Scientist: How does a small protein grip a surface where greasy side chains lie among charged ones, partly on helices and partly on loops? That is the problem posed by this site on a DUF4224 domain-containing protein from the Brucella/Ochrobactrum group.

The target sequence is: MNSAPQPALIDPRELTPTERKLLREVATYKFYRRRNGWAIPGQGSKVSLRSVDNLSRKHLISDRSECLRLTGVGQMVLAVMQERERAKTERKAAQ

The starting minibinder is: SKQAFKIREAVAVAILDIRAKRPDIFKDKEALEKALASLAEQDPEEGIKEFIKVLSENLDLARGLLEELKKVDKPEVKEGVKKIEEVLKAAS

This is the structural model for those sequences.
């Protein structure tokens, strides 16, 4: 029996800077499907289709809906990123 | 329930850090990944419940994780450790 994991909780340090940025943006903005990819209404911002595909293959976002959405695993990966940044800031303040 | 989110997140961060720093202390890595997946893919309260259930079914993992989590000097993790200890004690 293969022990290959179901979607594992990826450590955000394994993601590229571009992938981490996209994860944050999907949490912040609604990206709607367009003919050439995904964009935020009224801003003209475009996202790399490669990055969308990479995050989708890692099970961090879903492109099955009219909007890009974080999966449950994606929400947790983002939360880990945010908690580490908060802890880092607290360590600096305490010095 | 907002407290459940905080505890779940802090515990997940701690476990990921332990996994990265000390991968050699987890003999059953499949059980560890199952526990993390249970925690990550569920509603916070249900995720914590399923995580604890996985630990109750994998006592060596549960002991190893609790030993390492007790070393983490963060209030949210200490709260998580207390909850896990109480539930595992009641389950044994």
């Amino acid at each position: 029996m293969n022990s290959a994991p179901q979607p594992a909780l990826i450590d955000p340090r394994e993601l590229t800077p571009t992938e981490r940025k996209l994860l944050r943006e999907v949490a912040t903005y609604k990206f709607y499907r367009r003919r050439n990819g995904w964009a935020i209404p009224g801003q003209g911002s475009k996202v790399s289709l490669r990055s969308v595909d990479n995050l989708s293959r890692k099970h961090l976002i879903s492109d099955r809906s009219e909007c890009l959405r974080l999966t449950g695993v994606g929400q947790m990966v983002l939360a880990v990123m945010q908690e580490r940044e908060r802890a880092k800031t607290e360590r600096k303040a305490a010095q | 329930s907002k407290q459940a989110f905080k505890i779940r997140e802090a515990v997940a961060v701690a476990i990921l850090d332990i996994r990265a720093k000390r991968p050699d202390i987890f003999k059953d890595k499949e059980a560890l990944e199952k526990a993390l997946a249970s925690l990550a893919e569920q509603d916070p309260e249900e995720g914590i419940k399923e995580f604890i259930k996985v630990l109750s079914e994998n006592l060596d993992l549960a002991r190893g994780l609790l030993e390492e989590l007790k070393k983490v000097d963060k209030p949210e993790v200490k709260e998580g450790v207390k909850k896990i200890e109480e539930v595992l004690k009641a389950a044994s």

Colleague: All structures and binding effects here are computed rather than measured, and may be mistaken. On the binder's first helix, Arg8 rests against target Met76, Glu9 against target Ala79, Val13 against target Val80 and Glu83, and Leu16 against target Leu9 and Val80. Binder Asp17 forms a salt bridge with target Arg84, and binder Arg19 hydrogen-bonds to the backbone of target Leu9. From the binder's second helix, Leu36 meets target Leu9 and Ala40 meets target Met76.

Scientist: Call the best binder so far the parent sequence, with each candidate made from it and compared with it. What do p.Glu9Asp and p.Leu16Gly do together?

Colleague: Computed binding goes down. The old residues touch target Ala79, Leu9 and Val80, while the candidate has no reliable placement. Glycine removes a hydrophobic side chain and tends to loosen helices, a plausible cause, though the shorter acid may contribute.

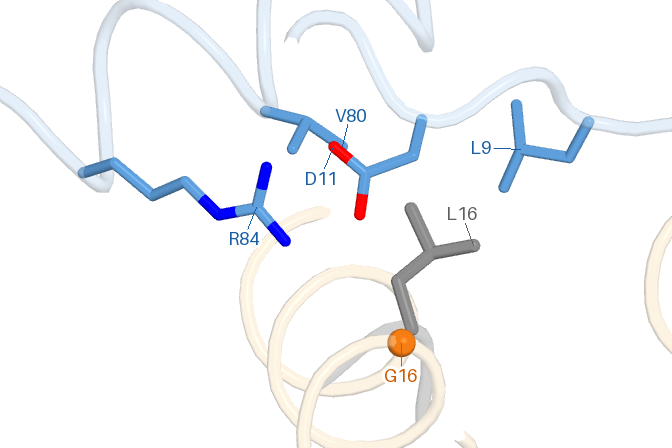
Binder p.Leu16Gly, overlaid on the parent sequence's pose, with the old side chain gray, the new residue orange, and target Leu9, Asp11, Val80 and Arg84 blue. These views use one predicted model apiece and draw its polar contacts as dashes; the description keeps to bonds found in a majority of the models.

Scientist: What about p.Glu41Leu, in a binder loop?

Colleague: It is a poorer predicted binder. Binder Glu41 has no consistent target partner and the new complex is uncertain, so contacts don't explain the drop.

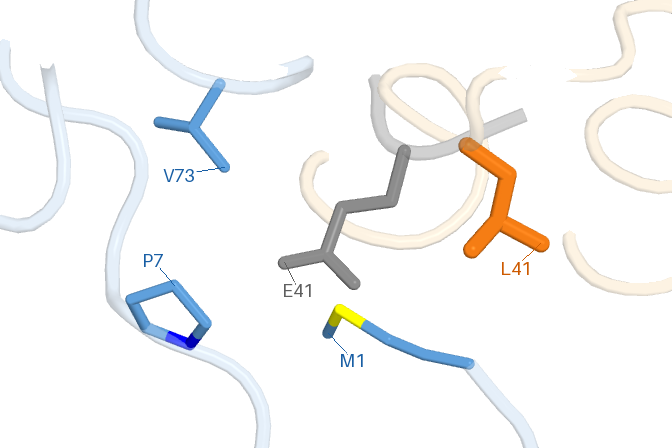
Binder p.Glu41Leu with target Met1, Pro7 and Val73.

Scientist: And p.Arg8Tyr with p.Val13Gln?

Colleague: Predicted binding falls, and no dependable arrangement emerges. Both changes alter packing residues: a rigid ring replaces the flexible chain against target Met76, and a longer, polar group replaces the valine against target Val80 and Glu83. Either could fit badly.

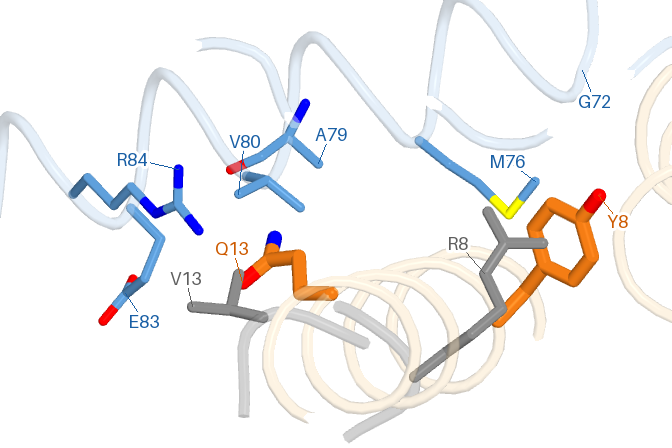
Binder p.Arg8Tyr and p.Val13Gln with target Met76, Ala79, Val80 and Glu83.

Scientist: How do p.Leu16Met and p.Glu33Gln fare?

Colleague: They make a poorer predicted binder, whose position on the target is unclear. Binder Leu16 sits against target Leu9 and Val80, whereas binder Glu33 only grazes target Ala8 and Leu9. Flexible methionine may fill leucine's space less well, but the two changes can't be separated.

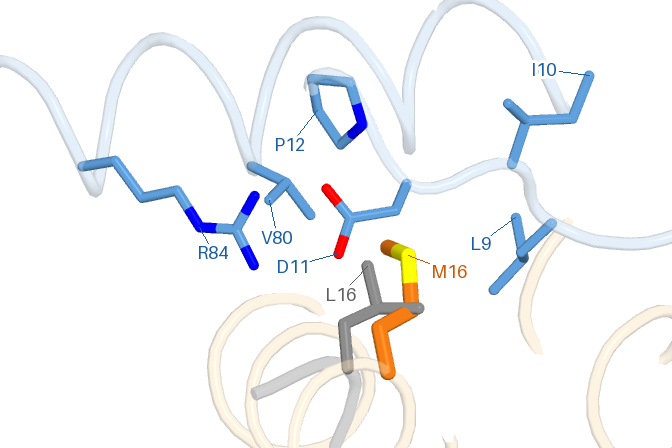
Binder p.Leu16Met with target Leu9, Asp11 and Val80.

Scientist: What does reversing a charge with p.Glu41Arg do?

Colleague: Computed binding is about level, so the parent sequence stays. The arginine brushes target Gln6, where glutamate has no lasting contact, and binder Lys74 gains a salt bridge to target Glu83. Since leucine fares worse here, this loop may prefer a polar residue of either charge.

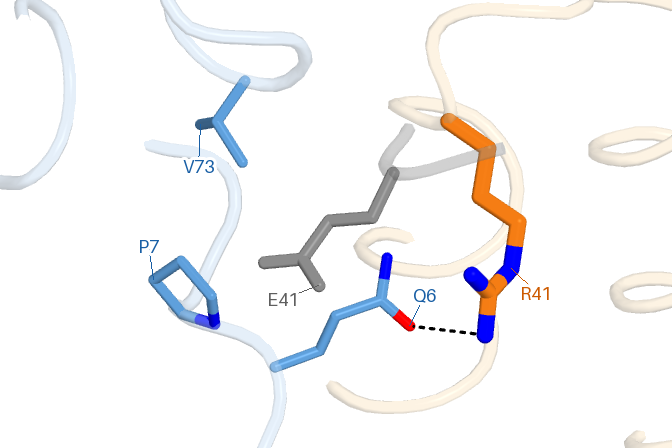
Binder p.Glu41Arg with target Gln6, Pro7 and Val73.

Scientist: What comes of p.Val13Ala with p.Gly80Ala?

Colleague: Computed binding goes up, and both changes enter the parent sequence. Binder Ala13 only skims target Val80, Glu83 and Arg84, where valine presses on the first two. Elsewhere, binder Leu16 reaches target Asp11, binder Glu33 meets target Gln6, and binder Lys74 pairs with target Glu83. The smaller side chain may let the helix settle differently. Binder position 80 has no regular target contact either way, but alanine could steady its fifth helix, so the credit remains undivided.

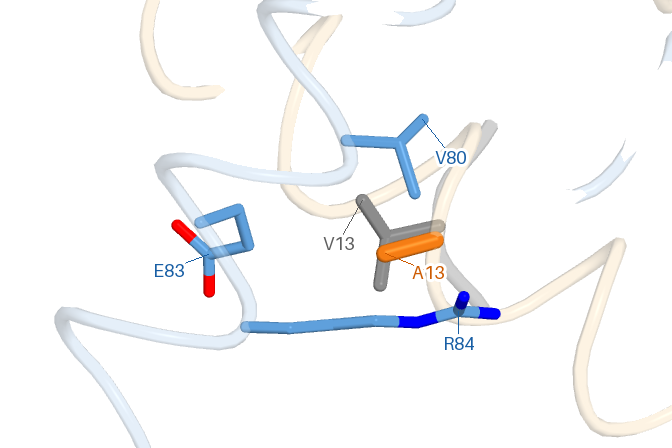
Binder p.Val13Ala with target Val80, Glu83 and Arg84.

Scientist: On the second helix, what about p.Glu30Leu and p.Leu39Ile?

Colleague: That is a far poorer predicted binder. Binder Ile39 firms up a faint contact with target Met76, and binder Ala40 reaches target Val73. However, binder position 30 loses its light touch on target Pro5 and Gln6, and binder Glu33 loses target Gln6, Ala8 and a hydrogen bond to the Leu9 backbone. The added packing apparently can't repay releasing that loop.

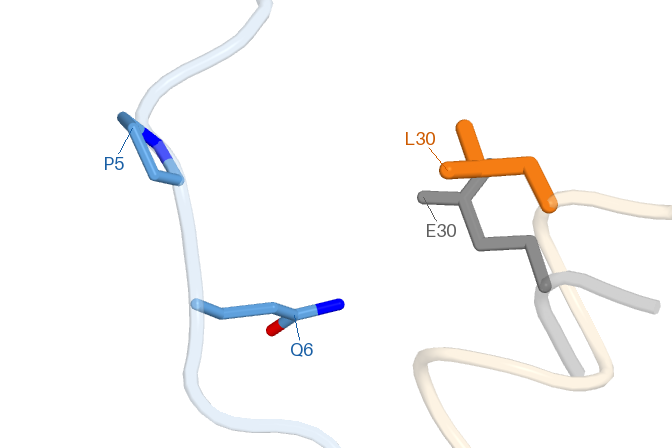
Binder p.Glu30Leu with target Pro5 and Gln6.

Scientist: And p.Leu36Ala alone?

Colleague: Computed binding drops steeply. Binder Leu36 lies against target Leu9, and with alanine there is no convincing docked structure. A methyl group is probably too short to preserve that hydrophobic contact.

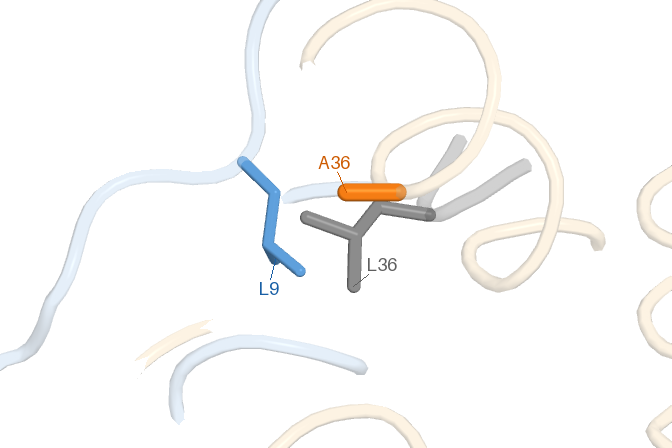
Binder p.Leu36Ala with target Leu9.

Scientist: How does p.Leu16Val compare?

Colleague: It is a much poorer predicted binder, with no settled placement. Binder Leu16 spans target Leu9, Asp11 and Val80. Valine is shorter, branches next to the backbone and suits helices less, so being hydrophobic seems insufficient here.

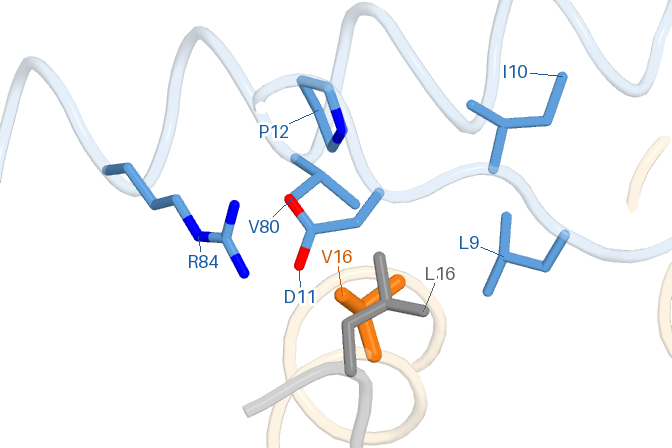
Binder p.Leu16Val with target Leu9, Asp11 and Val80.

Scientist: Suppose the changes are p.Arg19Ile and p.Glu30Arg?

Colleague: Computed binding goes down sharply, and the complex is ill defined. Isoleucine's side chain can't donate the hydrogen bond that binder Arg19 gives to the backbone of target Leu9. That looks the likelier cause, since binder Glu30 only brushes target Pro5 and Gln6, but neither change is isolated.

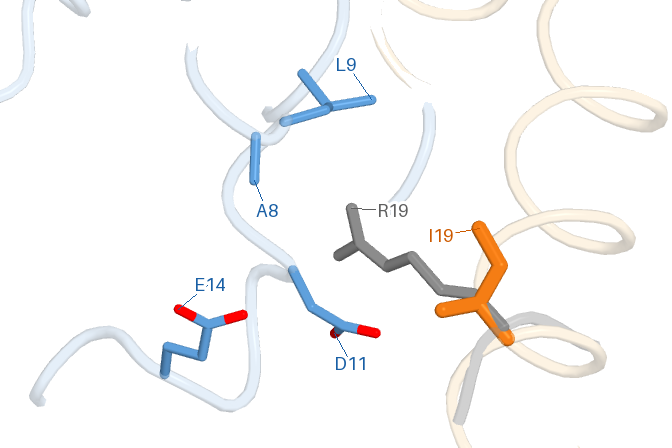
Binder p.Arg19Ile, overlaid on the parent sequence's pose, with target Ala8, Leu9, Asp11 and Glu14.

Scientist: What happens with p.Leu36Glu and p.Ala37Val?

Colleague: Predicted binding is much weaker, with no trustworthy geometry. The old residues contact target Leu9 and Gln6, respectively. Burying a carboxylate against leucine is likely costly, which agrees with the alanine result at binder position 36, and valine may also crowd the target loop.

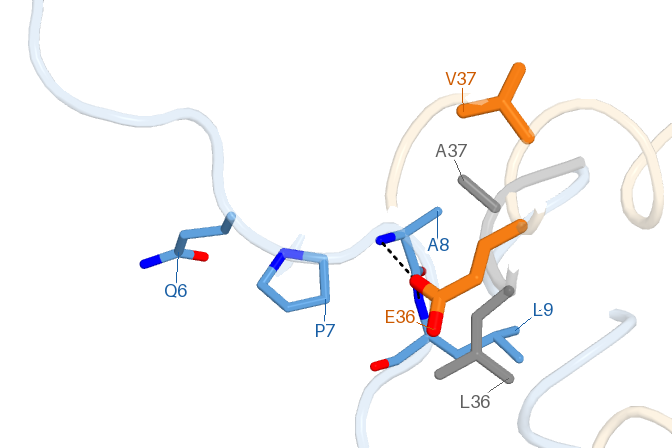
Binder p.Leu36Glu and p.Ala37Val with target Gln6, Pro7, Ala8 and Leu9.

Scientist: What does p.Ala13Lys give?

Colleague: A far poorer predicted binder that can't be placed reliably. Binder Ala13 sits just within reach of target Val80, Glu83 and Arg84. Lysine could in principle pair with the glutamate, but its length and the neighboring arginine may count against it.

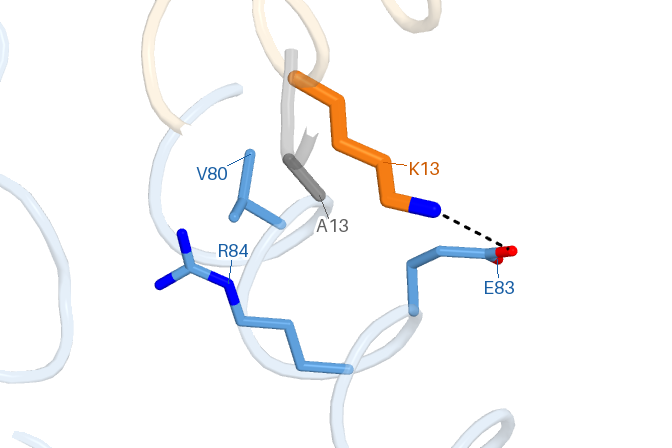
Binder p.Ala13Lys with target Val80, Glu83 and Arg84.

Scientist: And p.Glu9Thr with p.Ala37Gly?

Colleague: Computed binding goes up greatly, and both are carried forward. Binder Glu9 touches target Ala79 and forms a salt bridge with target Arg86, but lies near the like charge of target Glu83. Neutral threonine gives up the bridge and fits against target Ala79, Val80 and Glu83, plausibly relieving repulsion. Binder Gly37 eases off target Gln6 and may also contribute. Binder Phe5 gains contact with target Ala79, binder Ala13 takes over target Val80 from binder Leu16, and binder Arg19 adds a salt bridge to target Glu14.

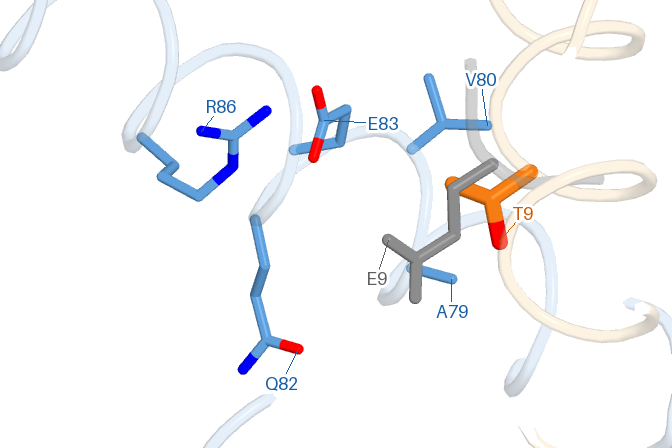
Binder p.Glu9Thr with target Ala79, Val80, Glu83 and Arg86.

Scientist: How about p.Ala13Met and p.Ala40Leu?

Colleague: Computed binding falls a long way. Binder Met13 adds target Glu83 and Arg84 to alanine's contact with Val80, and binder Leu40 keeps target Val73 and Met76. Yet binder Ala12 loses target Met76, and binder Glu33 loses target Ala8 and its bond to the Leu9 backbone. Extra bulk at either position may prop the surfaces apart.

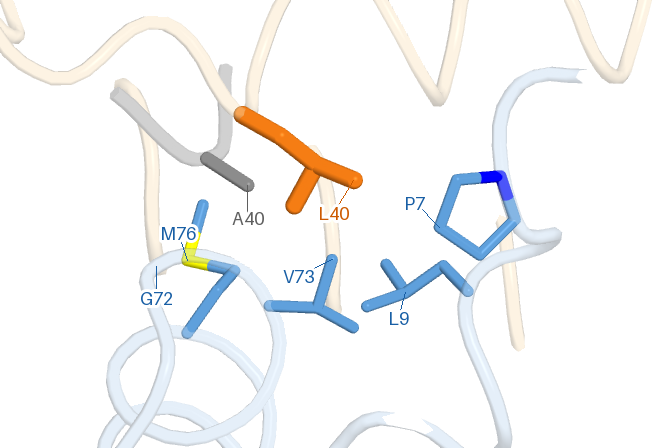
Binder p.Ala40Leu with target Leu9, Val73 and Met76.

Scientist: What about p.Gly47Arg, in the third helix?

Colleague: The candidate is a much poorer predicted binder. Neither residue holds a target contact, but binder Thr9 loses target Glu83, binder Glu33 loses target Ala8, and binder Arg19 loses its bond to target Leu9. Perhaps a large side chain disturbs the binder's own packing and shifts its interface.

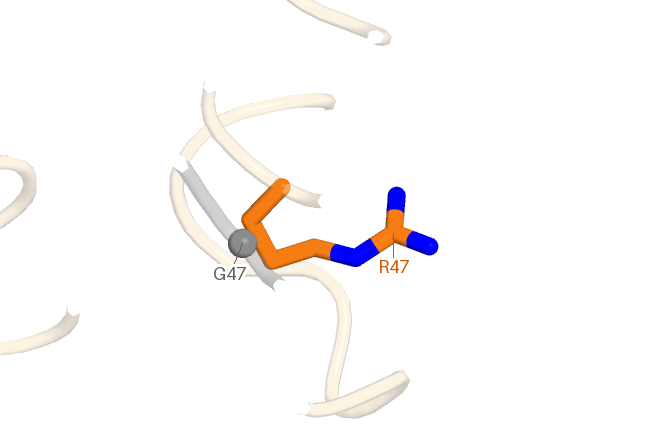
Binder p.Gly47Arg, with no target residue near enough to draw.

Scientist: What is the effect of p.Ala40Gly?

Colleague: It is a better predicted binder and becomes the parent sequence. Alanine's packing against target Val73 and Met76 gives way to a hydrogen bond between the backbones of binder Gly40 and target Val73, although binder Thr9 loses target Glu83. Removing the methyl group probably lets the main chains approach closely enough to bond.

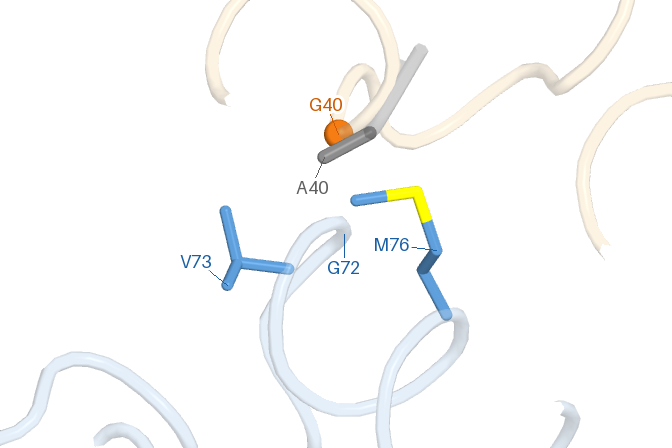
Binder p.Ala40Gly with target Gly72, Val73 and Met76.

Scientist: And p.Glu33Leu together with p.Leu39Val?

Colleague: Computed binding goes down heavily. Binder Leu33 bonds to target Leu9 backbone to backbone, but lacks glutamate's packing against target Gln6 and Ala8. Binder Val39 loses leucine's hold on target Met76. Binder Glu41 gains a bond to the backbone of target Gly72, while binder Thr9, Ala12 and Arg19 lose target Val80, Met76 and Leu9, respectively. Either change could be loosening the wider interface.

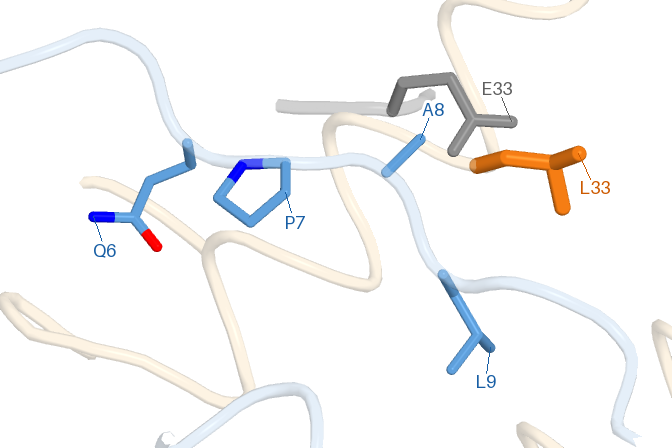
Binder p.Glu33Leu with target Gln6, Pro7, Ala8 and Leu9.

Scientist: Where do p.Arg8Met and p.Asp17Gly lead?

Colleague: To a far poorer predicted binder. Methionine keeps target Met76 but lacks arginine's hydrogen bond to target Gln75, and glycine forfeits aspartate's salt bridges with target Arg13 and Arg84. Packing elsewhere is both gained and lost, and binder Arg19 releases target Leu9. The missing polar links are a likely cause, though their shares are unknown.

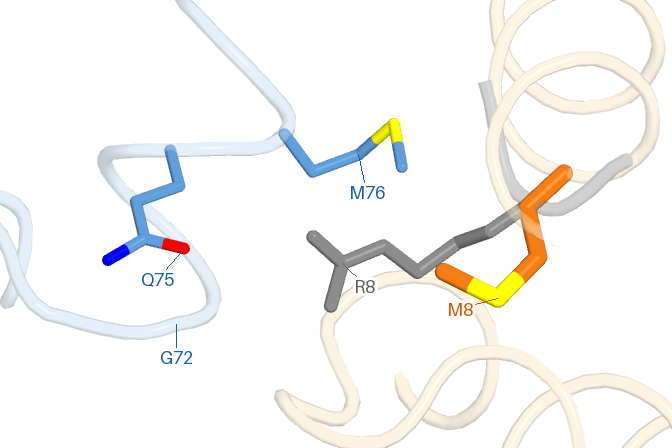
Binder p.Arg8Met with target Gly72, Gln75 and Met76.

Scientist: What about p.Lys34Tyr with p.Glu41Arg?

Colleague: Computed binding is essentially unchanged, and neither is kept. Tyrosine lies against target Gln6, which lysine only grazes, binder position 41 skims target Gly72 either way, and binder Gln42 gains contact with that glycine. These added contacts seem to matter little.

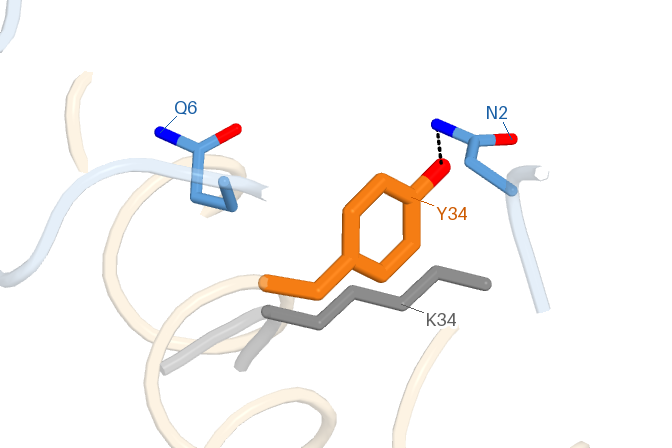
Binder p.Lys34Tyr with target Asn2 and Gln6.

Scientist: Which design comes out best overall?

Colleague: The one carrying p.Glu9Thr, p.Val13Ala, p.Ala37Gly, p.Ala40Gly and p.Gly80Ala. It is a far better predicted binder than the start, with a confidently modelled interface.

Its sequence is: SKQAFKIRTAVAAAILDIRAKRPDIFKDKEALEKALGSLGEQDPEEGIKEFIKVLSENLDLARGLLEELKKVDKPEVKEAVKKIEEVLKAAS

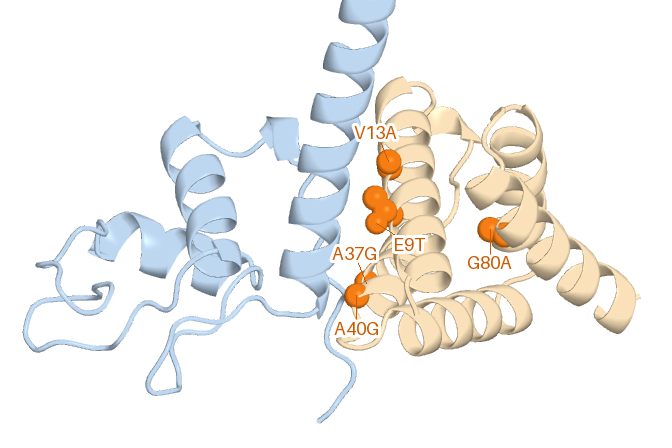
The whole final complex, with the target pale blue, the binder pale orange, and side chains that differ from the start as orange spheres.

Scientist: So what does this target want from a binder?

Colleague: The predictions favor a close hydrophobic fit bordered by polar links. Binder Leu16 and Leu36 cover target Leu9, and shortening either alone is very costly. Binder Ala12 and Leu39 meet target Met76, while binder Phe5, Thr9 and Ala13 cover target Ala79 and Val80. Around them, binder Arg8 bonds to target Gln75, binder Asp17 pairs with target Arg13 and Arg84, and binder Arg19 with target Glu14. Binder Arg19 and Glu33 also hold the backbone of target Leu9. Support for those polar residues comes from paired changes, so it is less direct.

They also favor small residues where the surfaces approach: glycine at binder position 40 and, less certainly, alanine at 13, glycine at 37 and neutral threonine at 9. They argue against bulk at binder positions 13 and 40, an acid at 9 beside target Glu83, charge at 36, leucine at 41 and arginine at 47. Extra packing is best avoided when it costs the binder its hold on the target loop around Leu9.